# Side-chain swaps in a minibinder against an acyl-CoA thioesterase

The target is an acyl-CoA thioesterase from Actinomycetota, or possibly one domain of it. Its site comprises a strand available for backbone pairing and the neighbouring strands, loops and helical surface.

Target sequence: MGEESWLELRFRDVDAFGHVYHAEYLTFLDTLRARWFASVGVDDPEQYVVARVEIDYLSSLVLADDRVRATFEVERVGTSSVTLREAVIAGDGREVARTRVVVVLRDPATGASRPVRDHERTALALSKSSGSLD

Starting minibinder, 82 residues: GKYRFAYPDEDYDEEFDLDDPDWISAPAEDISYRDNLRAANDVISRLRRGGEPLRVRIVFVRLEDDPDNPRDVYAFRAKYLN

Computed backbone of the complex, before any changes:
């Protein structure tokens, strides 16, 4: 997993007017967040539920924008939840959306919420203090 | 309506009962947040048609308006950013 991870925009992502569906911004973030969780050291990095989202839709995406990436910053670590500040960045560097998201970690064996483990809490704290430079 | 936060680990706005311990994880495994957001997409796209920046807040809540058939839904609200 490199420092940046891109998703290629696909024809299926756009509506009849050539704009990426607004729901797909959150789908992109789900995919990229799981990769980011894996890179940081969160166990079962795809096993979470999105409990809350605040998203600012700042700019339209069109197929010609080609690809997106995301940034992730830990705002808070709760008992079973992680609060992230996120951004969706287009291929030309334009910030097209900005989010504050609460995810609740999920135990894949039971399907229930689970506590953040000690090693995950440490890893999330270290990502917060180091903050990726650009 | 009668809304309760599905995941009460977070401080949320005062209109919701924050003491509900009822985690949606078991029922929430059957509810795709992407599918619920796709259902909301037409509303969001209509609001964004003019290109104005739009803030959307979405929360996963348990709706208990029928006590024999509680269900988990995403509730959203939106406002334009200046």
């Amino acid at each position: 997993m490199g420092e940046e991870s891109w998703l290629e925009l696909r024809f299926r992502d756009v509506d009849a007017f050539g704009h990426v569906y607004h729901a797909e911004y959150l789908t992109f973030l789900d995919t990229l967040r799981a990769r980011w969780f894996a890179s940081v050291g969160v166990d079962d990095p795809e096993q979470y539920v999105v409990a809350r989202v605040e998203i600012d839709y700042l700019s339209s995406l069109v197929l010609a924008d080609d690809r997106v990436r995301a940034t992730f910053e830990v705002e808070r670590v709760g008992t079973s939840s992680v609060t992230l500040r996120e951004a969706v960045i287009a291929g030309d560097g334009r910030e097209v959306a900005r989010t504050r998201v609460v995810v609740v970690l999920r135990d894949p064996a039971t399907g229930a919420s689970r506590p953040v483990r000690d090693h995950e809490r440490t890893a999330l704290a270290l990502s917060k203090s180091s903050g990726s430079l650009d | 309506g009668k809304y309760r936060f599905a995941y009460p680990d977070e401080d949320y706005d005062e209109e919701f009962d924050l003491d509900d311990p009822d985690w949606i994880s078991a029922p929430a495994e059957d509810i795709s947040y992407r599918d619920n957001l796709r259902a909301a997409n037409d509303v969001i796209s209509r609001l964004r048609r003019g290109g104005e920046p739009l803030r959307v807040r979405i929360v996963f809540v348990r709706l208990e308006d029928d006590p024999d058939n509680p269900r988990d839904v995403y509730a959203f609200r939106a406002k334009y950013l200046n």

All structures and binding effects described here are computed predictions rather than measurements. Each trial makes swaps in the current lead, the best design so far, and is compared with it. Target residues are labelled as such; all others belong to the binder.

## Trial 1: Arg57Asp/Val59Gly

Q: In binder strand 2, Arg57 forms a salt bridge with target Glu54, and Val59 rests against target Arg52. What does Arg57Asp/Val59Gly do?

A: It outperforms the starting design in silico and becomes the current lead. Asp57 and Glu14 both form salt bridges with target Arg52, while Gly59 makes little contact. Pairing that arginine may outweigh losing the bridges to target Glu54 and placing a like charge beside it.

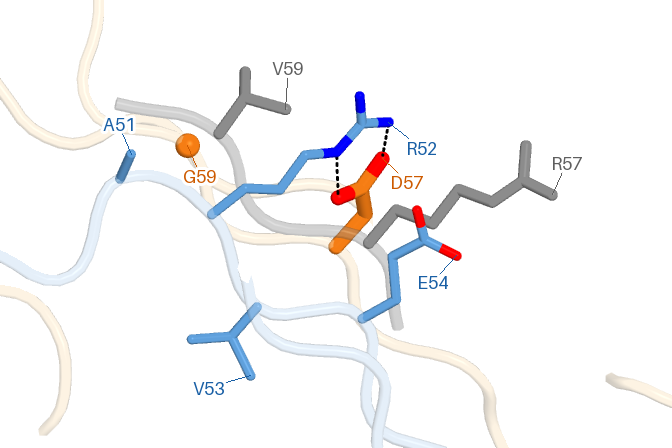
Arg57Asp/Val59Gly near target Arg52 and Glu54, with old side chains gray, new ones orange and target residues blue. Each close-up shows one of several predicted models, with close polar atoms joined by dashes; the description keeps to bonds found in a majority of the models.

## Trial 2: Pro53Ile/Ile58Val

Q: Loop residue Pro53 grazes target Tyr57 and Leu58, while Ile58 in strand 2 pairs backbones with target Val53. How does Pro53Ile/Ile58Val fare?

A: It is predicted to be tolerated, without gain, so the lead stays. Ile53 meets target Asp56 and Leu58, and Val58 keeps the backbone bond. Contacts gained and lost elsewhere may cancel.

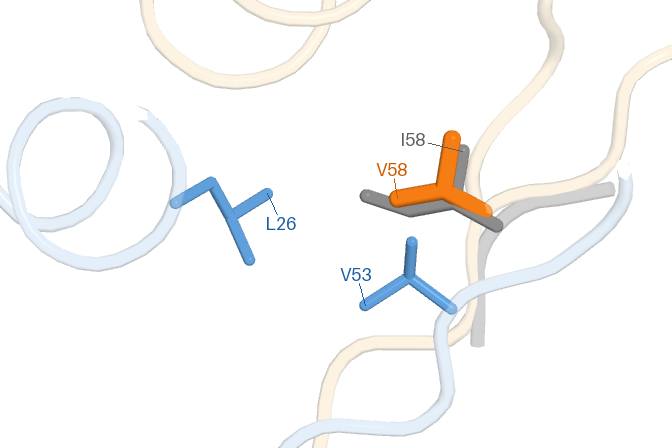
Ile58Val beside target Leu26 and Val53.

## Trial 3: Tyr7Thr/Glu14Phe/Ile58Met

Q: In the binder's N-terminal loop, Tyr7 lies against target Val49, Val104 and Ser113, and Glu14 pairs with target Arg52. Ile58 bonds to the backbone of target Val53. What follows from Tyr7Thr/Glu14Phe/Ile58Met?

A: The design underperforms in silico and is dropped. Met58 adds packing against target Val53, but Thr7 and Phe14 hardly reach the target. Losing the ring's contacts or the salt bridge could be responsible.

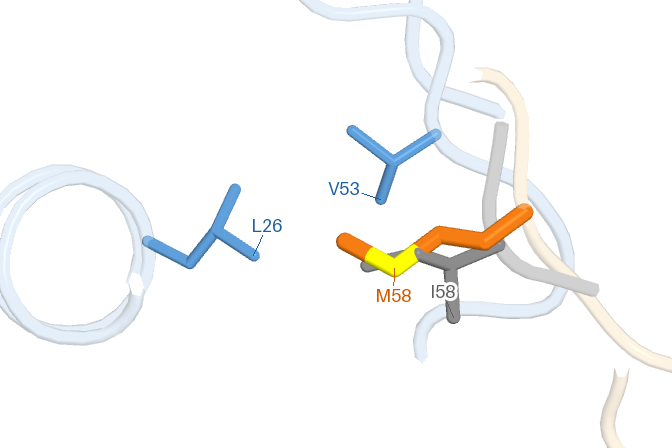
Ile58Met beside target Leu26 and Val53.

## Trial 4: Asp30Tyr/Phe60Tyr

Q: Loop residue Asp30 has no lasting target contact. Phe60 in strand 2 touches target Val49 and Ala51, pairing backbones with the latter. What does Asp30Tyr/Phe60Tyr change?

A: The pair is predicted to strengthen binding and is carried forward. Tyr60 keeps the same contacts and Tyr30 gains none, so the contacts do not explain the improvement.

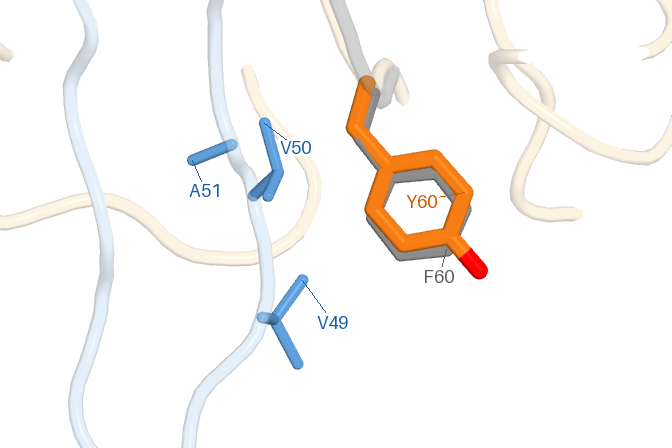
Phe60Tyr with target Val49, Val50 and Ala51.

## Trial 5: Phe16Gln/Tyr74Leu

Q: Loop residue Phe16 brushes target Arg52, and Tyr74 in strand 3 hydrogen-bonds to the backbone of target Val50. What happens with Phe16Gln/Tyr74Leu?

A: Binding is predicted to weaken sharply, and the lead stands. Gln16 hydrogen-bonds to target Arg52, but Leu74 loses contact and Asp9 lets go of target Thr79 and Ser80. Removing the Tyr74 hydroxyl may be costly, or Phe16 may help support the loop.

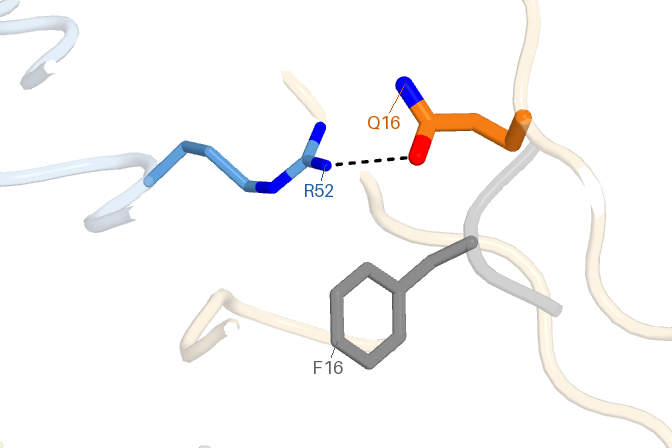
Phe16Gln near target Arg52, with the old binder superimposed on the new pose.

## Trial 6: Phe5Tyr/Ile24Met/Asn36Met

Q: Loop residue Phe5 leans on target Arg52, while Ile24 in strand 1 and Asn36 in helix 1 make no sustained target contact. How does Phe5Tyr/Ile24Met/Asn36Met compare?

A: It is predicted to be advantageous and becomes the current lead. Tyr5 retains the packing and adds a hydrogen bond to target Arg52, while both methionines stay off the interface. The new hydroxyl is a plausible cause, though this trial does not isolate it.

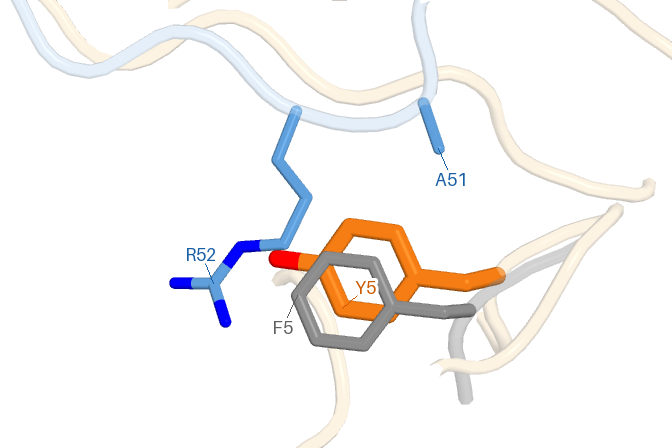
Phe5Tyr with target Ala51 and Arg52.

## Trial 7: Arg48Ser/Arg55Asn

Q: Arg48 in helix 1 hydrogen-bonds to target His22 and Ser60 and lies against target Tyr57. Arg55 in strand 2 forms a salt bridge with target Asp56. What does Arg48Ser/Arg55Asn do?

A: It underperforms by a wide margin in silico and is discarded. Ser48 touches only target His22, and Asn55 trades the salt bridge for a hydrogen bond. These short, neutral side chains probably lack the necessary reach or charge.

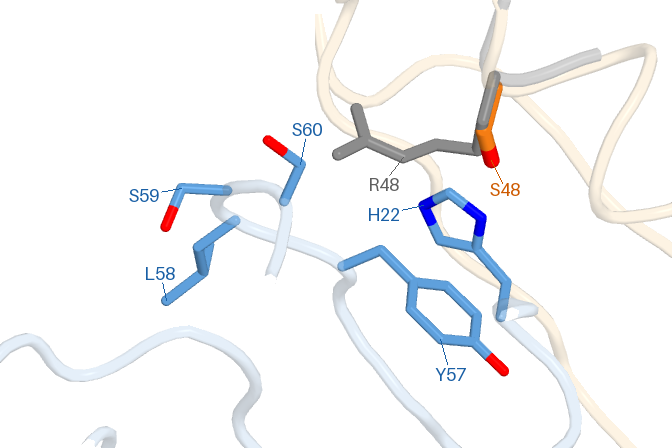
Arg48Ser with target His22, Tyr57 and Ser60.

## Trial 8: Asp9Lys/Ile58Met

Q: Loop residue Asp9 hydrogen-bonds to target Ser81, and Ile58 now both pairs with and packs against target Val53. How does Asp9Lys/Ile58Met fare?

A: The swaps are predicted to weaken binding and are not kept. Met58 extends to target Leu26, but Lys9 disengages. Lysine's side chain cannot accept a hydrogen bond as aspartate does, which may matter, although methionine could also carry a cost.

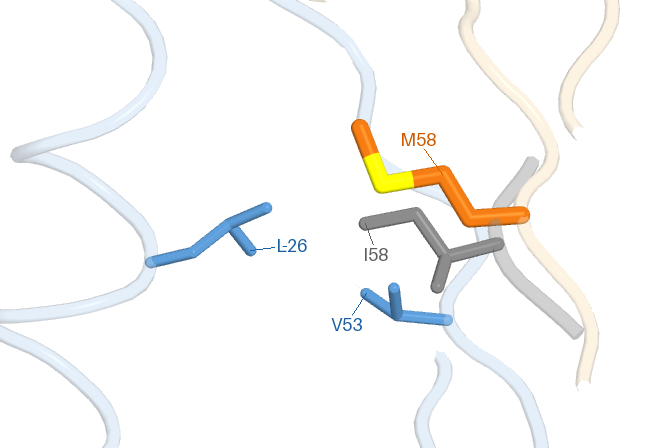
Ile58Met near target Leu26 and Val53.

## Trial 9: Tyr5Phe/Tyr12Phe

Q: Tyr5 hydrogen-bonds to target Arg52, and loop residue Tyr12 sits against target Arg52 and Val102. What happens when Tyr5Phe/Tyr12Phe removes both hydroxyls?

A: Predicted binding is about the same, and the lead remains. Both rings keep their packing, and Phe12 adds target Ala51. Either the lost Tyr5 hydrogen bond matters less than trial 6 suggests, or Phe12 compensates.

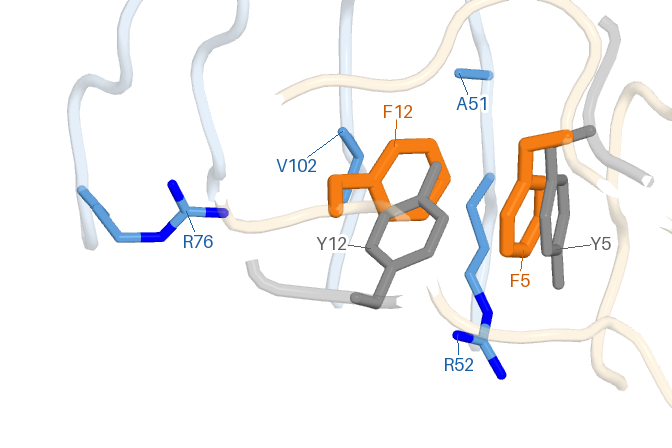
Tyr5Phe/Tyr12Phe with target Ala51, Arg52 and Val102.

## Trial 10: Glu10Asp/Asp42Glu

Q: Loop residue Glu10 hydrogen-bonds to target Thr79, while Asp42 in helix 1 has no regular target partner. What is the effect of Glu10Asp/Asp42Glu?

A: The design roughly matches the lead in silico and does not replace it. Neither new residue holds a target contact, suggesting that the bonds to target Thr79 are dispensable.

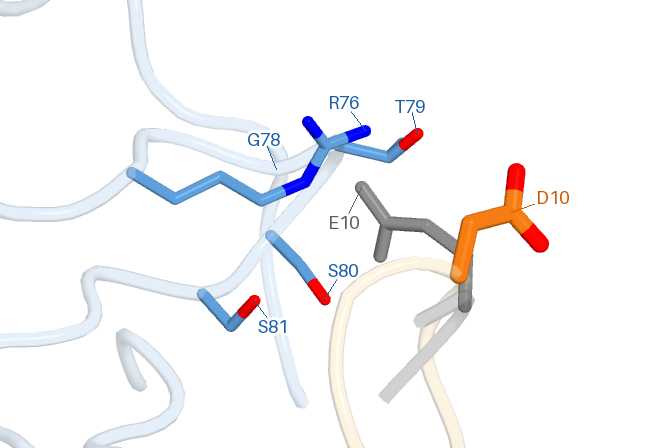
Glu10Asp near target Arg76, Thr79 and Ser81.

## Trial 11: Tyr7Thr/Asp11Trp

Q: Tyr7 nestles among target Val49, Val104, Arg106, Ala112 and Ser113 and hydrogen-bonds to the backbone of target Gly111. In the same loop, Asp11 forms a salt bridge with target Arg76. What does Tyr7Thr/Asp11Trp bring?

A: It is predicted to be damaging and is dropped. Thr7 loses contact, and Trp11 rests on target Val102 instead. As in trial 3, threonine seems too small to replace the ring, but again a salt bridge disappears too.

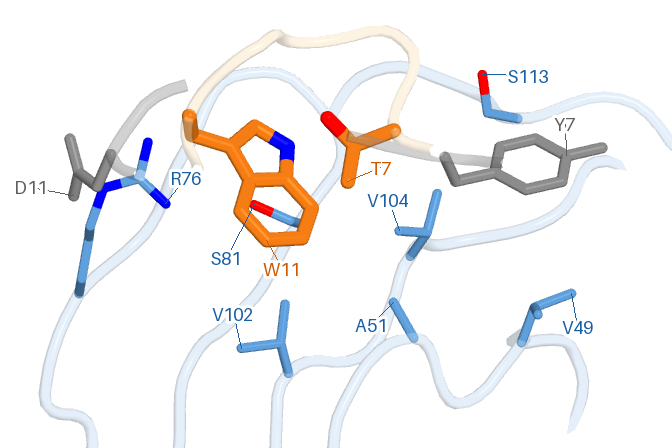
Tyr7Thr/Asp11Trp with target Val49, Arg76, Val102 and Val104.

## Trial 12: Tyr5Asp/Asp9Tyr/Val56Tyr

Q: Tyr5 bonds to target Arg52 and Asp9 to target Ser81. Val56 in strand 2 touches target Ile55 and Tyr57, pairing backbones with the former. How does Tyr5Asp/Asp9Tyr/Val56Tyr compare?

A: It underperforms heavily in silico, leaving the lead in place. Asp5 disengages, Tyr9 exchanges the hydrogen bond for packing against target Val102 and Val104, and Tyr56 keeps its backbone bond but stops packing against target Ile55. Any of these losses could contribute.

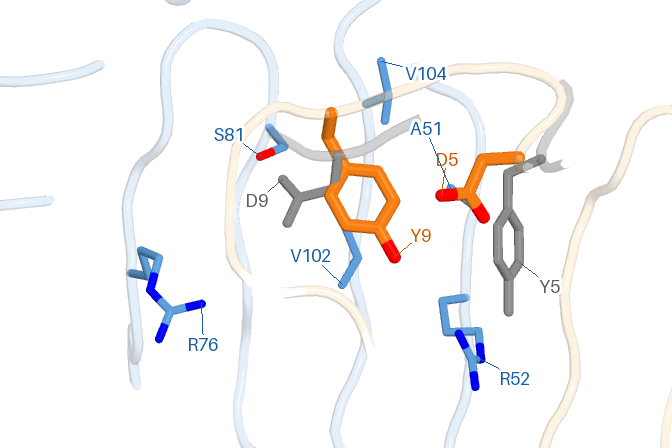
Tyr5Asp/Asp9Tyr with target Arg52, Ser81, Val102 and Val104.

## Trial 13: Arg55Val/Val56Phe

Q: Along strand 2, Arg55 pairs with target Asp56, and Val56 fits against target Ile55 and Tyr57. What follows from Arg55Val/Val56Phe?

A: The pair is predicted to be severely damaging and is discarded. Val55 now meets target Arg52 and Glu54, and the backbone bond at position 56 moves from target Ile55 to target Val53. The strand appears to slip out of register, perhaps through added bulk or the lost salt bridge.

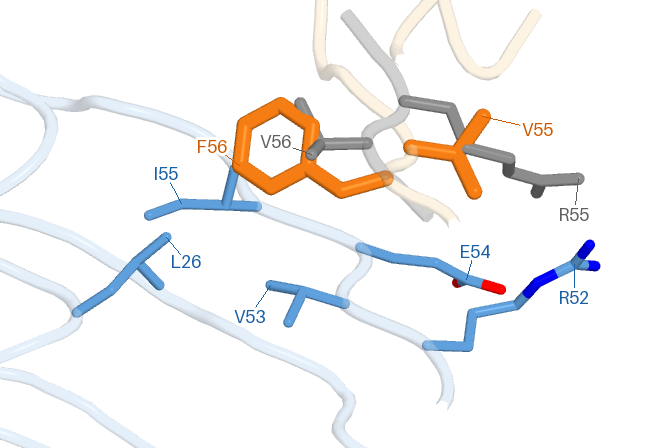
Arg55Val/Val56Phe along target Arg52 to Ile55, with the old binder superimposed on the new pose.

## Trial 14: Glu10Trp/Arg48His

Q: Glu10 bonds to target Thr79, while Arg48 reaches from the helix to target His22, Tyr57 and Ser60. What does Glu10Trp/Arg48His do?

A: Weaker binding is predicted, so the lead stays. Trp10 makes no lasting contact. His48 hydrogen-bonds to target His22 and the backbone of target Tyr57 but misses target Ser60. Since trial 10 tolerates losing the Glu10 contacts, replacing arginine is the likelier cause.

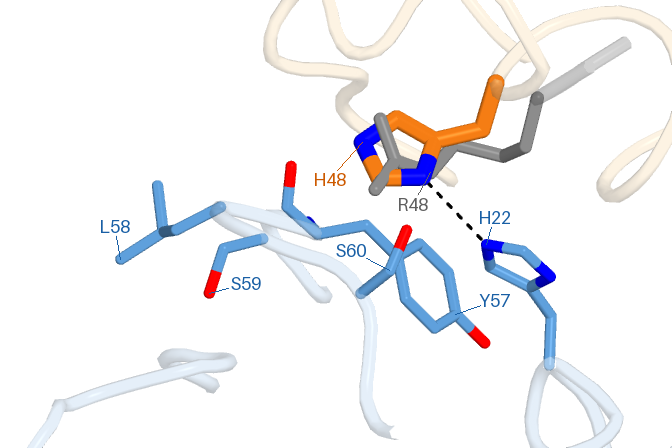
Arg48His with target His22, Tyr57, Ser59 and Ser60.

## Trial 15: Tyr12Gln/Arg55Lys

Q: Tyr12 touches target Arg52 and Val102, and Arg55 pairs with target Asp56. How does Tyr12Gln/Arg55Lys fare?

A: The swaps are predicted to be tolerated, with no change of lead. Gln12 only skims target Val102, while Lys55 forms salt bridges with target Glu54 and Asp56. Positive charge may be what counts at position 55, and the ring at position 12 seems replaceable.

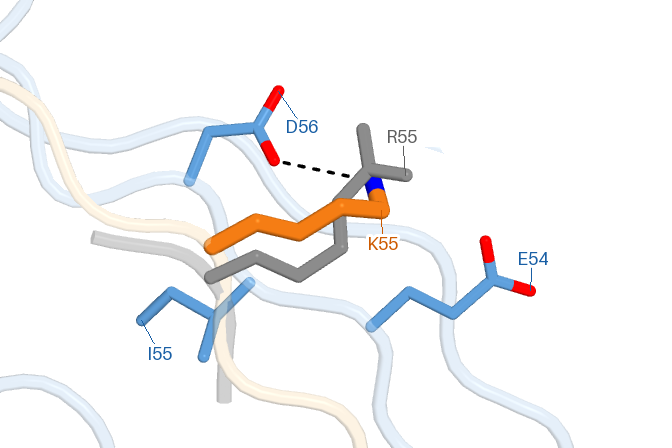
Arg55Lys with target Glu54, Ile55 and Asp56.

## Trial 16: Tyr12Phe/Leu54Phe

Q: Tyr12 rests on target Arg52 and Val102, and Leu54 in strand 2 pairs backbones with target Tyr57. What happens with Tyr12Phe/Leu54Phe?

A: The result is about level in silico, and the lead is retained. Phe12 adds packing against target Ala51, as Phe54 does against target Tyr57. This may be offset in the helix, where Asn41 loses its hydrogen bonds to the backbone of target His22 and Ala23.

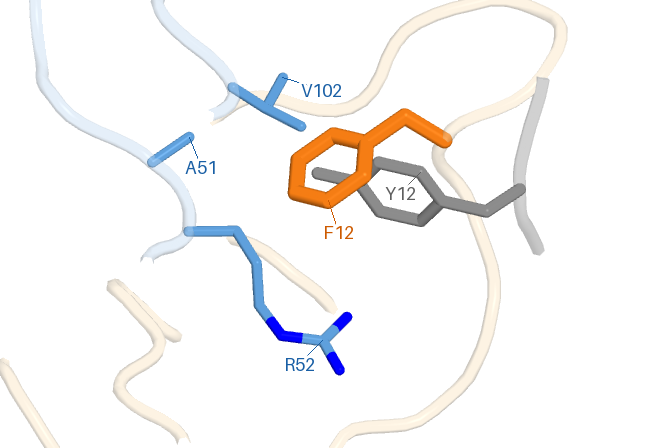
Tyr12Phe with target Ala51, Arg52 and Val102.

## Trial 17: Leu54Phe/Val56Trp

Q: Leu54 pairs backbones with target Tyr57, and Val56 with target Ile55 while touching both. What is the effect of Leu54Phe/Val56Trp?

A: It underperforms in silico and is not kept. Both backbone bonds survive and Trp56 reaches target His22, Ala23 and Leu26, but Ile44 and Arg48 leave target Tyr57, and Arg48 loses its bond to target His22. With Phe54 tolerated in trial 16, the tryptophan probably crowds the binder's helix, alone or together with that ring.

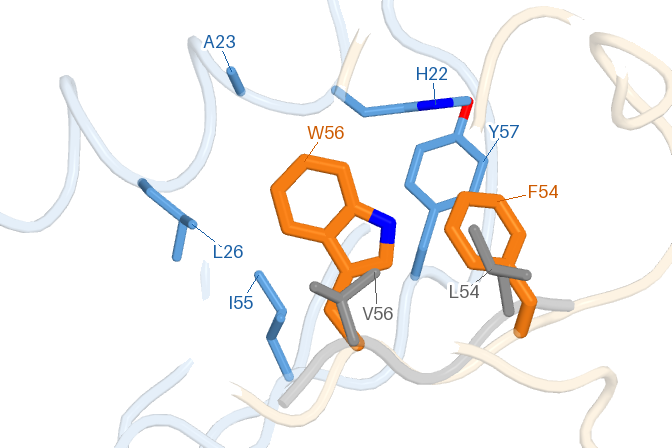
Leu54Phe/Val56Trp with target His22, Leu26, Ile55 and Tyr57.

## The final design

The best design is that of trial 6, carrying Phe5Tyr/Ile24Met/Asp30Tyr/Asn36Met/Arg57Asp/Val59Gly/Phe60Tyr. It far outperforms the start in silico, and its interface is predicted with confidence.

Final sequence: GKYRYAYPDEDYDEEFDLDDPDWMSAPAEYISYRDMLRAANDVISRLRRGGEPLRVDIGYVRLEDDPDNPRDVYAFRAKYLN

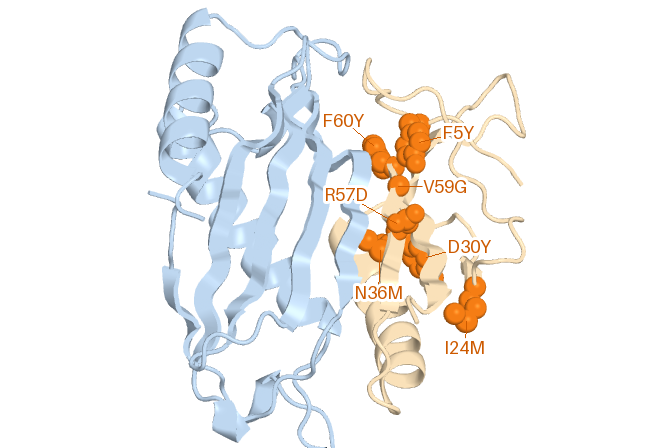
The final complex, with the target pale blue, the binder pale orange and side chains that differ from the start as orange spheres.

## What this target wants from a binder

The predictions favor a strand whose positions 54, 56, 58 and 60 pair backbones with target Tyr57, Ile55, Val53 and Ala51. Along it, they favor arginine or lysine at 55 facing target Asp56, compact valine at 56, the Asp57/Gly59 combination and an aromatic ring at 60.

In the helix, the favored design has long, cationic Arg48 reaching target His22 and Ser60, supported by hydrophobic Ile44 and the Asn41 amide. Elsewhere it places Tyr7 against target Val49 and Val104, a ring at 5 against target Arg52, aspartates at 9 and 11 beside target Ser81 and Arg76, and the Tyr74 hydroxyl at the backbone of target Val50. Positions 10 and 12 appear more forgiving.

The predictions argue against aromatics at 56, shorter side chains at 7 or 48, neutral residues at 55, methionine at 58, and replacing Asp9 or Tyr74. Each caution is an inference from swaps made in combination, and is best supported where it recurs across trials.